An exposed phenylalanine, carried on a helix and flanked by loops bearing arginines and a tryptophan, marked the binding site on the target, a bacterial DUF2271 domain-containing protein. The structures and binding effects described here were all model predictions, and experiments might show otherwise.

Target sequence: MGKVEISFPFARQAGVASNQFAVWIEDKEGTLVKTLFVTDFTAQGGYHSRKEALAAWVQRSNPAGAPAGDIDEVSGATPPSGNLTYTWDCADQNGNPVSGGEYRFFVEGTLFWESNVLYSGTIAVGETQESPVTATAEYSSEDEKNKDMIGPVEAVYLP

Starting minibinder, 63 residues: MTPREERRARIERIRQPAAEGESELSDVDRASLRAMAENLDNPEVDFALDAMESDLRWRRRRR

A model of the two together, with the target as the first chain:
Amino acid sequence: MGKVEISFPFARQAGVASNQFAVWIEDKEGTLVKTLFVTDFTAQGGYHSRKEALAAWVQRSNPAGAPAGDIDEVSGATPPSGNLTYTWDCADQNGNPVSGGEYRFFVEGTLFWESNVLYSGTIAVGETQESPVTATAEYSSEDEKNKDMIGPVEAVYLP
Amino acid sequence: MTPREERRARIERIRQPAAEGESELSDVDRASLRAMAENLDNPEVDFALDAMESDLRWRRRRR
């Protein structure tokens, strides 16, 4: 079983901006497989006071119900601007290898309460050749600034 | 305190040279604080400050 690398340019937005983002994997049925990274404010329960913060990640991962150590392991301060790469070793939350097949990858970013972007794509795991994918983005209609913070998002399966 | 006054106080605490955060502020952090101080009536400042304070707490607890 190979690995999946998810890469994107990240540009921290100065000004009145939260710069929150998360990276995660779901199976084809939409069930969380693994969170790869989440910025610390949201990881530590910030979604209780700021419900718009990474709302898709919160809905899909149910962090309130997760063991605290699992979230802490993948959380961190907002990184500096640069090209970021997050690696999924094709294992679930318990460290067990997943079945070969199609999985969904996500990168979500939130700048402000109503400023959200969700990148997603489908990546095939277990193939013998590299399988690159460019994610599609869904932006909130109310803020174009998220176009500057994250993207474009690329994923590749590396056998 | 008014929300405006609370936001200003949070900004001032983060900026204090004698406070724990002086050596931990990046140039982007400083630019963001300046913008927040110019926009104290904007409630999005609360979210931005929450995120910055969380990042600073995380950096202080580095592993």

The binder's third helix lay across that phenylalanine, target Phe41, while its second helix followed the target loop from Arg12 to Gly15. Each mutant was made from the best design so far, called the parent.

A31Y enlarged a second-helix alanine that only grazed target Ala14. Following this substitution, the binder was predicted to bind about as tightly as the parent. The tyrosine settled against Ala14, apparently adding little, and was not kept.

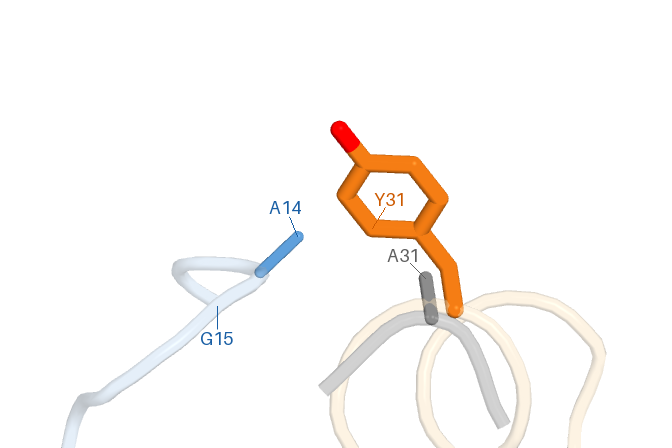
A31Y near target Ala14 and Gly15, with the old side chain gray, the new one orange and target residues blue. Only one of the repeated predictions is pictured each time, with dashes for its possible hydrogen bonds; a bond that most other predictions lack is treated as absent in the text.

E44Q/A51D changed two third-helix residues. Glu44 had rested against target Phe112 and Trp113, hydrogen-bonding to the latter's backbone, and Ala51 against target Ser18 and Phe41. With both substitutions in place, the modelled binder fell far short of the parent. Gln44 retained only the Trp113 packing, while Asp51 kept the alanine's neighbours. Burying a carboxylate there was plausibly costly, though neither substitution was tested alone.

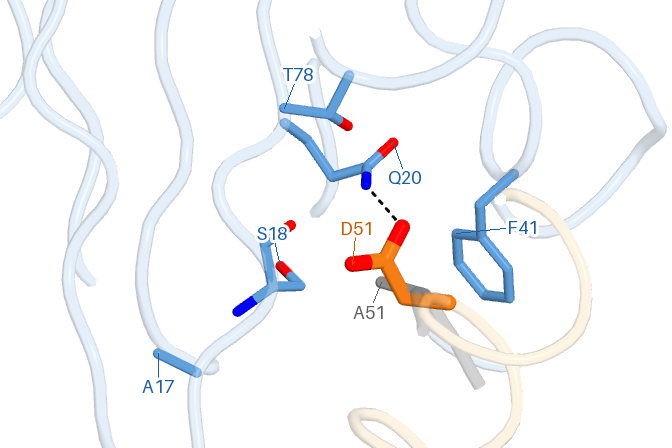
A51D among target Ser18, Gln20, Phe41 and Thr78.

S54I replaced a third-helix serine that touched target Phe41 and hydrogen-bonded to its backbone and to target Asp40. The binder was now expected to bind less readily. Isoleucine lay against both residues but, lacking a hydroxyl, made neither bond, suggesting that this spot suited a small polar group.

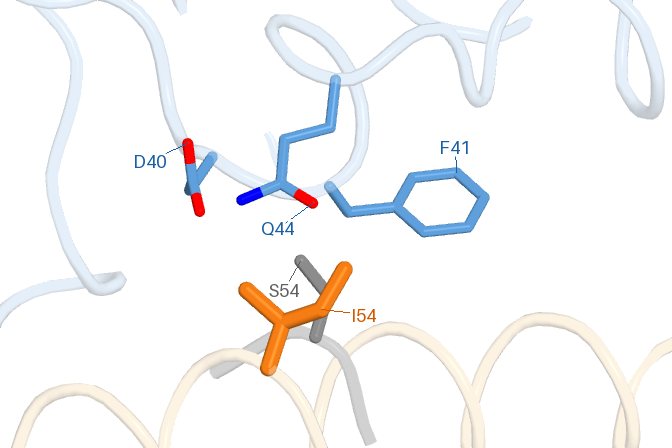
S54I beside target Asp40, Phe41 and Gln44.

D46T/A48V altered the third helix where Asp46 brushed target Arg50 and Ala48 sat against target Val16 and Ala17. Following these substitutions, predicted binding was about as tight as before, and the parent stayed. Thr46 found no lasting partner and Val48 met the same residues as the alanine, so both positions seemed to tolerate modest change.

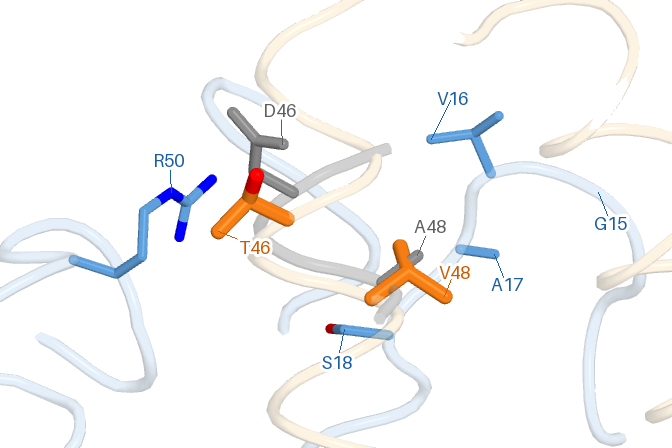
A48V and D46T with target Val16, Ala17 and Arg50.

E44H exchanged the glutamate lying against target Phe112 and Trp113. With histidine in place, the binder was predicted to outbind the parent, and it became the new parent. His44 kept both aromatic neighbours without the hydrogen bond to the Trp113 backbone; a largely neutral ring probably suited them better than a carboxylate. Elsewhere, binder Phe47 reached target Glu52, and binder Ser32 traded a backbone partner, target Gly15, for Ala14.

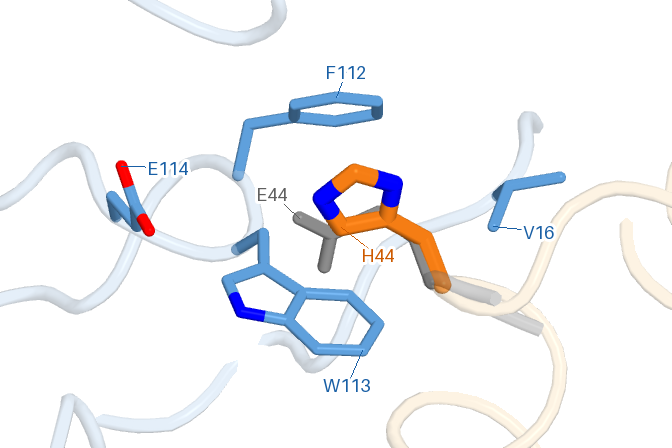
E44H beside target Phe112, Trp113 and Glu114.

R4E/V28I reversed the charge of first-helix Arg4, which had no stable target contact, and enlarged second-helix Val28, which leaned on target Arg12 and Ala14. The binder now bound less readily in the prediction. Ile28 kept the same partners, Glu4 stayed off the target, and binder Phe47 lost target Glu52. These small shifts did not clearly explain the decline.

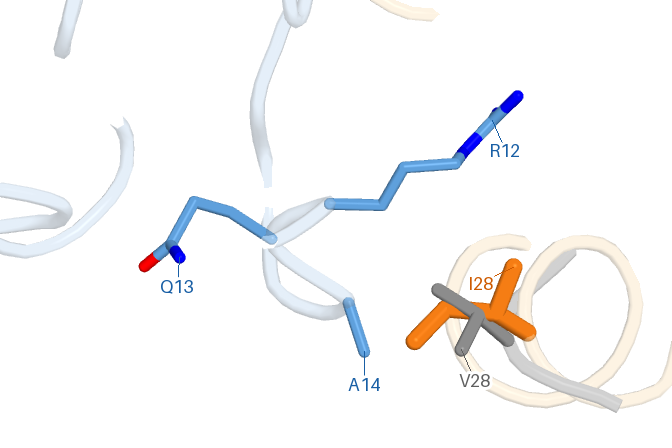
V28I against target Arg12, Gln13 and Ala14.

M52L replaced a third-helix methionine with no persistent target contact. Following this substitution, the binder was predicted to bind less tightly. Leucine just reached target Arg12, binder Asp55 gained a salt bridge to that arginine, and binder Asn39 met target Val16. The added contacts left the loss unexplained; perhaps methionine fitted the binder's own fold better.

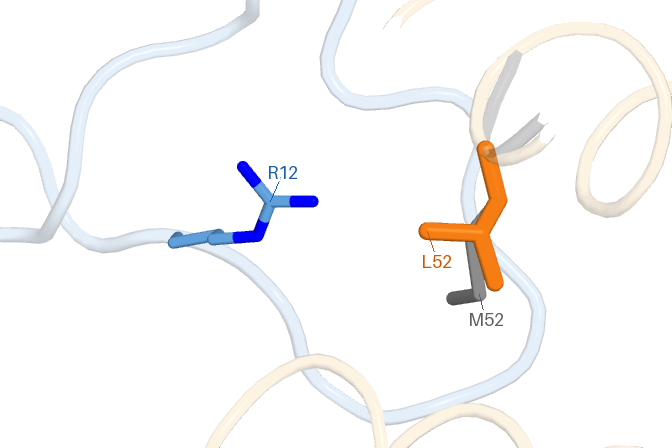
M52L near target Arg12.

F47Y added a hydroxyl to a third-helix ring nestled among target Ser18, Gln20, Phe41, Arg50, Glu52, Ala53 and Thr110. With tyrosine in place, the modelled binder underperformed the parent. Of those partners only Arg50 remained, suggesting that the pocket could not accommodate a longer ring with a polar tip.

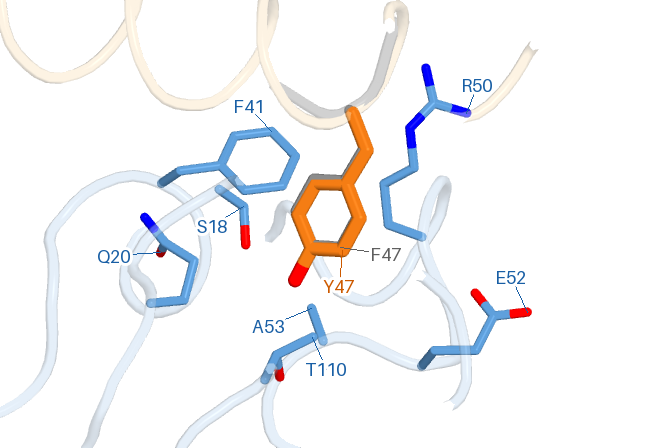
F47Y with target Ser18, Gln20, Phe41, Arg50, Glu52, Ala53 and Thr110.

D50E/D55Y changed two third-helix aspartates. Binder Asp50 had touched target Phe41 and formed a salt bridge with target Arg50; binder Asp55 had lain against target Ala77 and Thr78, hydrogen-bonding to the threonine's side chain and backbone. The binder was now expected to bind far less readily. Glu50 lost the salt bridge despite keeping its charge, and Tyr55 rested on target Arg12 and Thr78 without the hydrogen bonds. Either loss could have been responsible.

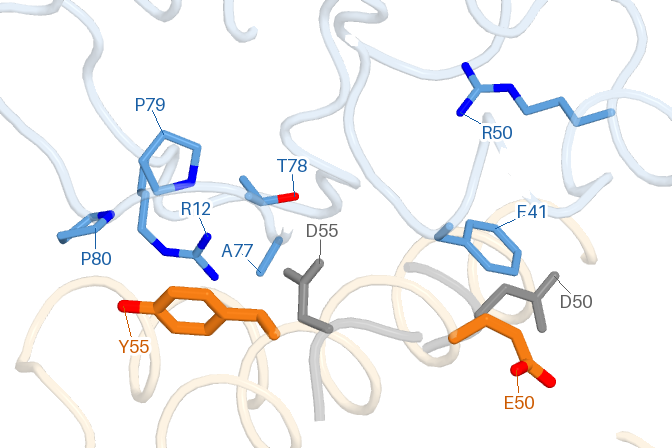
D55Y and D50E with target Arg12, Phe41, Arg50, Ala77 and Thr78.

D50V changed only the aspartate that met target Phe41 and Arg50. Following this substitution, predicted binding was far weaker. The mutant could not be placed reliably on the target, so its contacts were unknown. Valine cannot form a salt bridge, however, which suggested that the pairing with Arg50 mattered.

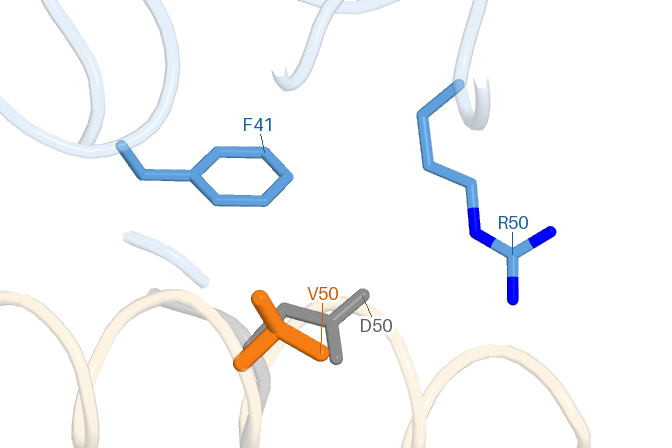
D50V with target Phe41 and Arg50.

A51S/D55E altered the alanine against target Ser18 and the aspartate anchored at target Ala77 and Thr78. With both in place, the binder was computed to trail the parent by a wide margin. Ser51 added contact with target Phe41, and Glu55 paired with target Arg12 but lost the hydrogen bonds to Thr78. Tyr55 had lost them too, hinting that they required aspartate's short reach, though a second substitution clouded each case.

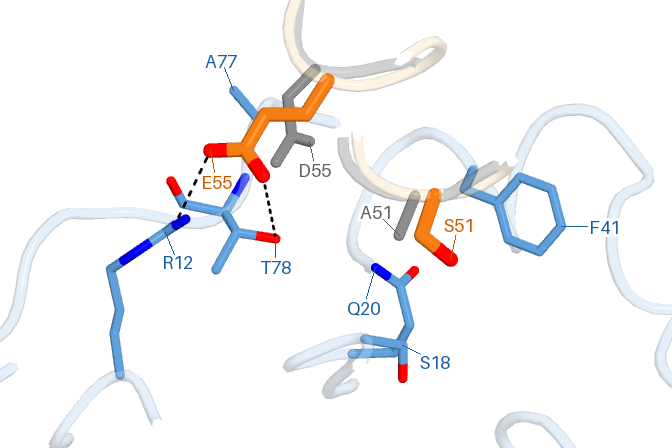
D55E and A51S with target Arg12, Ser18, Phe41 and Thr78.

F47W enlarged the phenylalanine in the pocket between target Phe41 and Thr110. The binder now bound less readily in the model. Tryptophan reached target Trp113 but gave up target Gln20, Phe41 and Glu52. Like tyrosine, it was probably too large to sit as phenylalanine had.

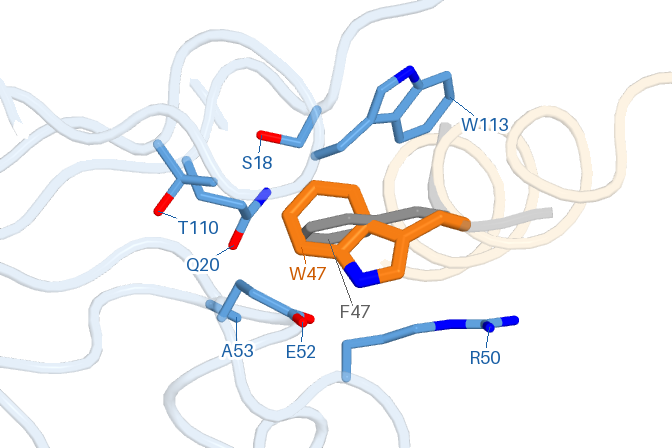
F47W among target Ser18, Arg50, Ala53, Thr110 and Trp113.

S54Q lengthened the serine that bridged target Asp40 and the Phe41 backbone. Following this substitution, the binder was predicted to bind far less tightly. Glutamine still hydrogen-bonded to Asp40 and touched Phe41 but, like isoleucine, missed the backbone. Polarity alone was apparently insufficient without serine's small size.

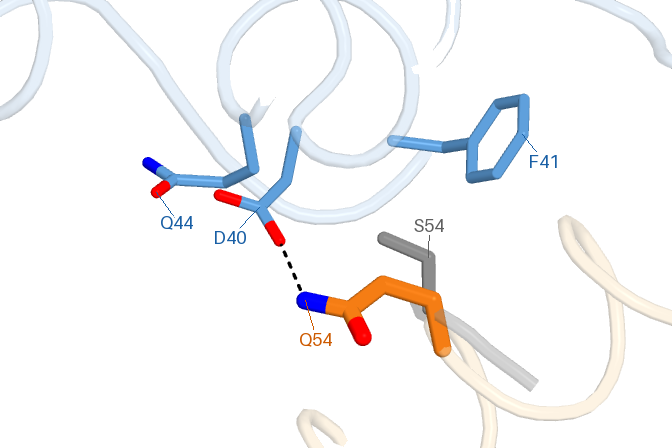
S54Q beside target Asp40, Phe41 and Gln44.

S32T/F47Q changed the second-helix serine that hydrogen-bonded to the backbone of target Gln13 and Ala14, along with the pocket-filling phenylalanine. With both in place, the modelled binder greatly underperformed the parent. Thr32 bonded only to Ala14, and Gln47 touched just target Arg50 and Trp113. Losing the ring's packing was a likely cause, though the threonine may have contributed.

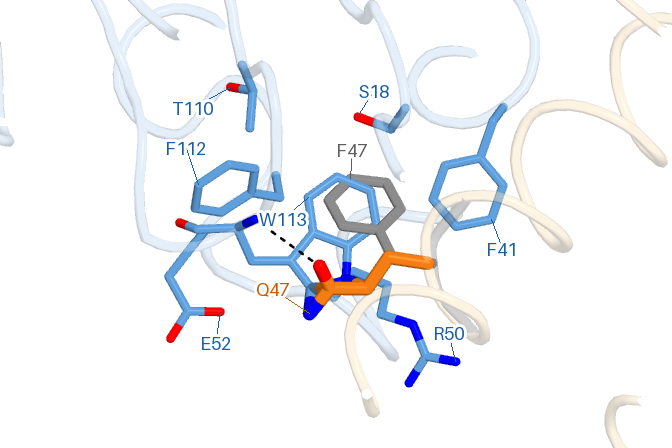
F47Q with target Phe41, Arg50, Thr110 and Trp113.

P17A/D29E replaced a first-helix proline that had no lasting target contact and a second-helix aspartate that formed a salt bridge with target Arg12. The binder was now predicted to bind more readily, and both substitutions were carried forward. Glu29 kept the bridge and also lay along the arginine, while binder Asp55 paired with Arg12 and binder Asn39 met target Val16. Glutamate's reach may have helped, or alanine may have steadied a helix that proline strained; their effects were not separated.

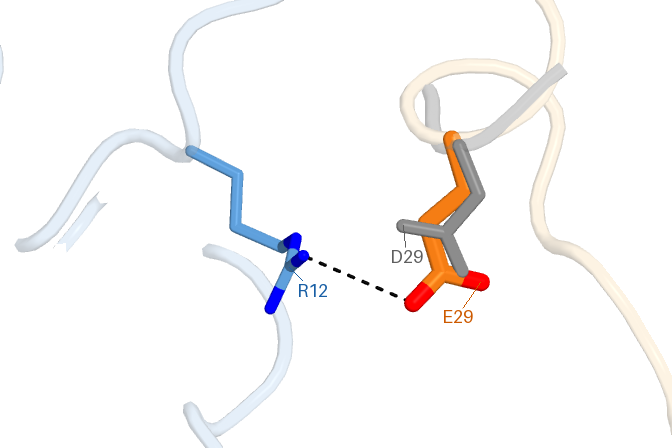
D29E beside target Arg12.

V28I, alone this time, enlarged the valine against target Arg12 and Ala14. Following this substitution, the binder was expected to bind about as tightly as the parent, which was retained. Isoleucine covered the same residues, so its extra carbon seemed to offer little. Binder Ser32 lost its bond to target Gln13, and binder His44 its contact with target Phe112, at no evident cost.

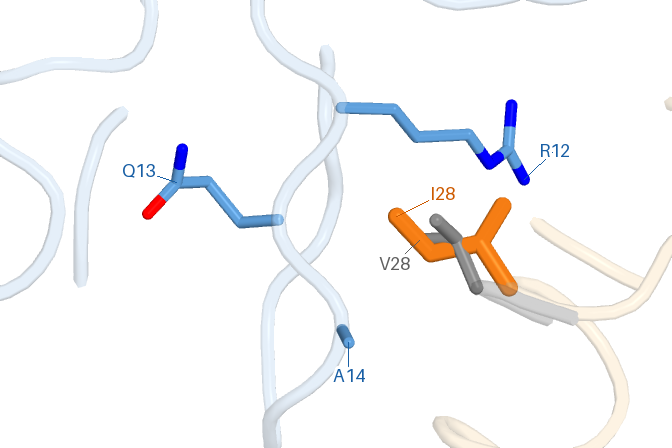
V28I with target Arg12, Gln13 and Ala14.

R4E, also alone, reversed the first-helix charge away from the interface. With glutamate in place, the modelled binder roughly matched the parent and was not adopted. Glu4 found no target partner, and binder Asn39 slipped off target Val16. R4E and V28I had lowered predicted binding together but not separately, a difference that could have reflected either their combination or the changed parent.

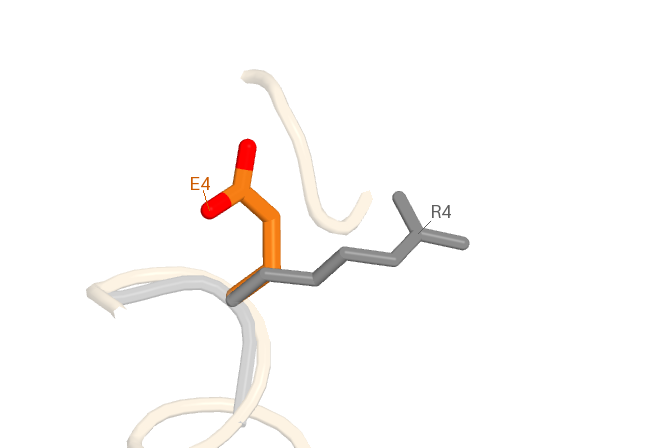
R4E, with no target residue close enough to be drawn.

The best design overall carried P17A/D29E/E44H. It had a confidently modelled interface and was predicted to bind far better than the starting design.

Final sequence: MTPREERRARIERIRQAAAEGESELSDVERASLRAMAENLDNPHVDFALDAMESDLRWRRRRR

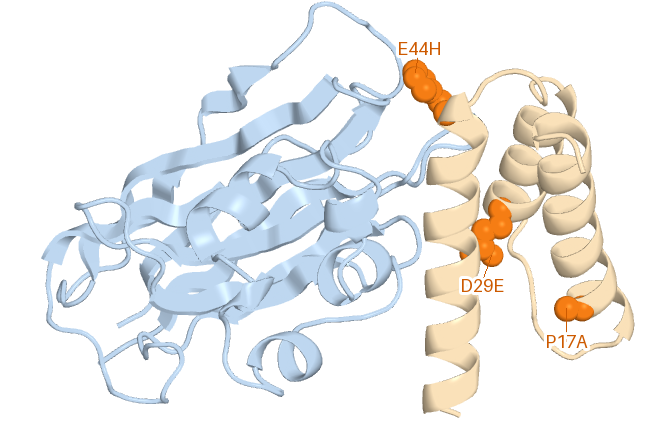
The final complex, with the target pale blue, the binder pale orange and the side chains that differ from the start as orange spheres.

The predictions favored a binder whose third helix fitted closely around target Phe41. That meant phenylalanine at binder position 47 to fill the pocket, aspartate at 50 to pair with target Arg50, and serine at 54 to reach both target Asp40 and the Phe41 backbone. On the weaker evidence of paired substitutions, they also favored alanine at 51 and aspartate at 55, the latter hydrogen-bonded to target Thr78. Binder Trp58 covered target Asp40, Gly76 and Ala77 but was never varied.

The predicted gains lay outside this centre: histidine at binder position 44 against target Phe112 and Trp113, and glutamate at 29 along target Arg12, accompanied by alanine at binder position 17. Extra bulk at binder positions 28, 31 and 48 brought no evident benefit. The predictions argued against larger rings at 47, longer side chains at 54, removing the charge at 50 and leucine for methionine at 52, and they suggested caution with even conservative substitutions wherever a short side chain already held the target's backbone.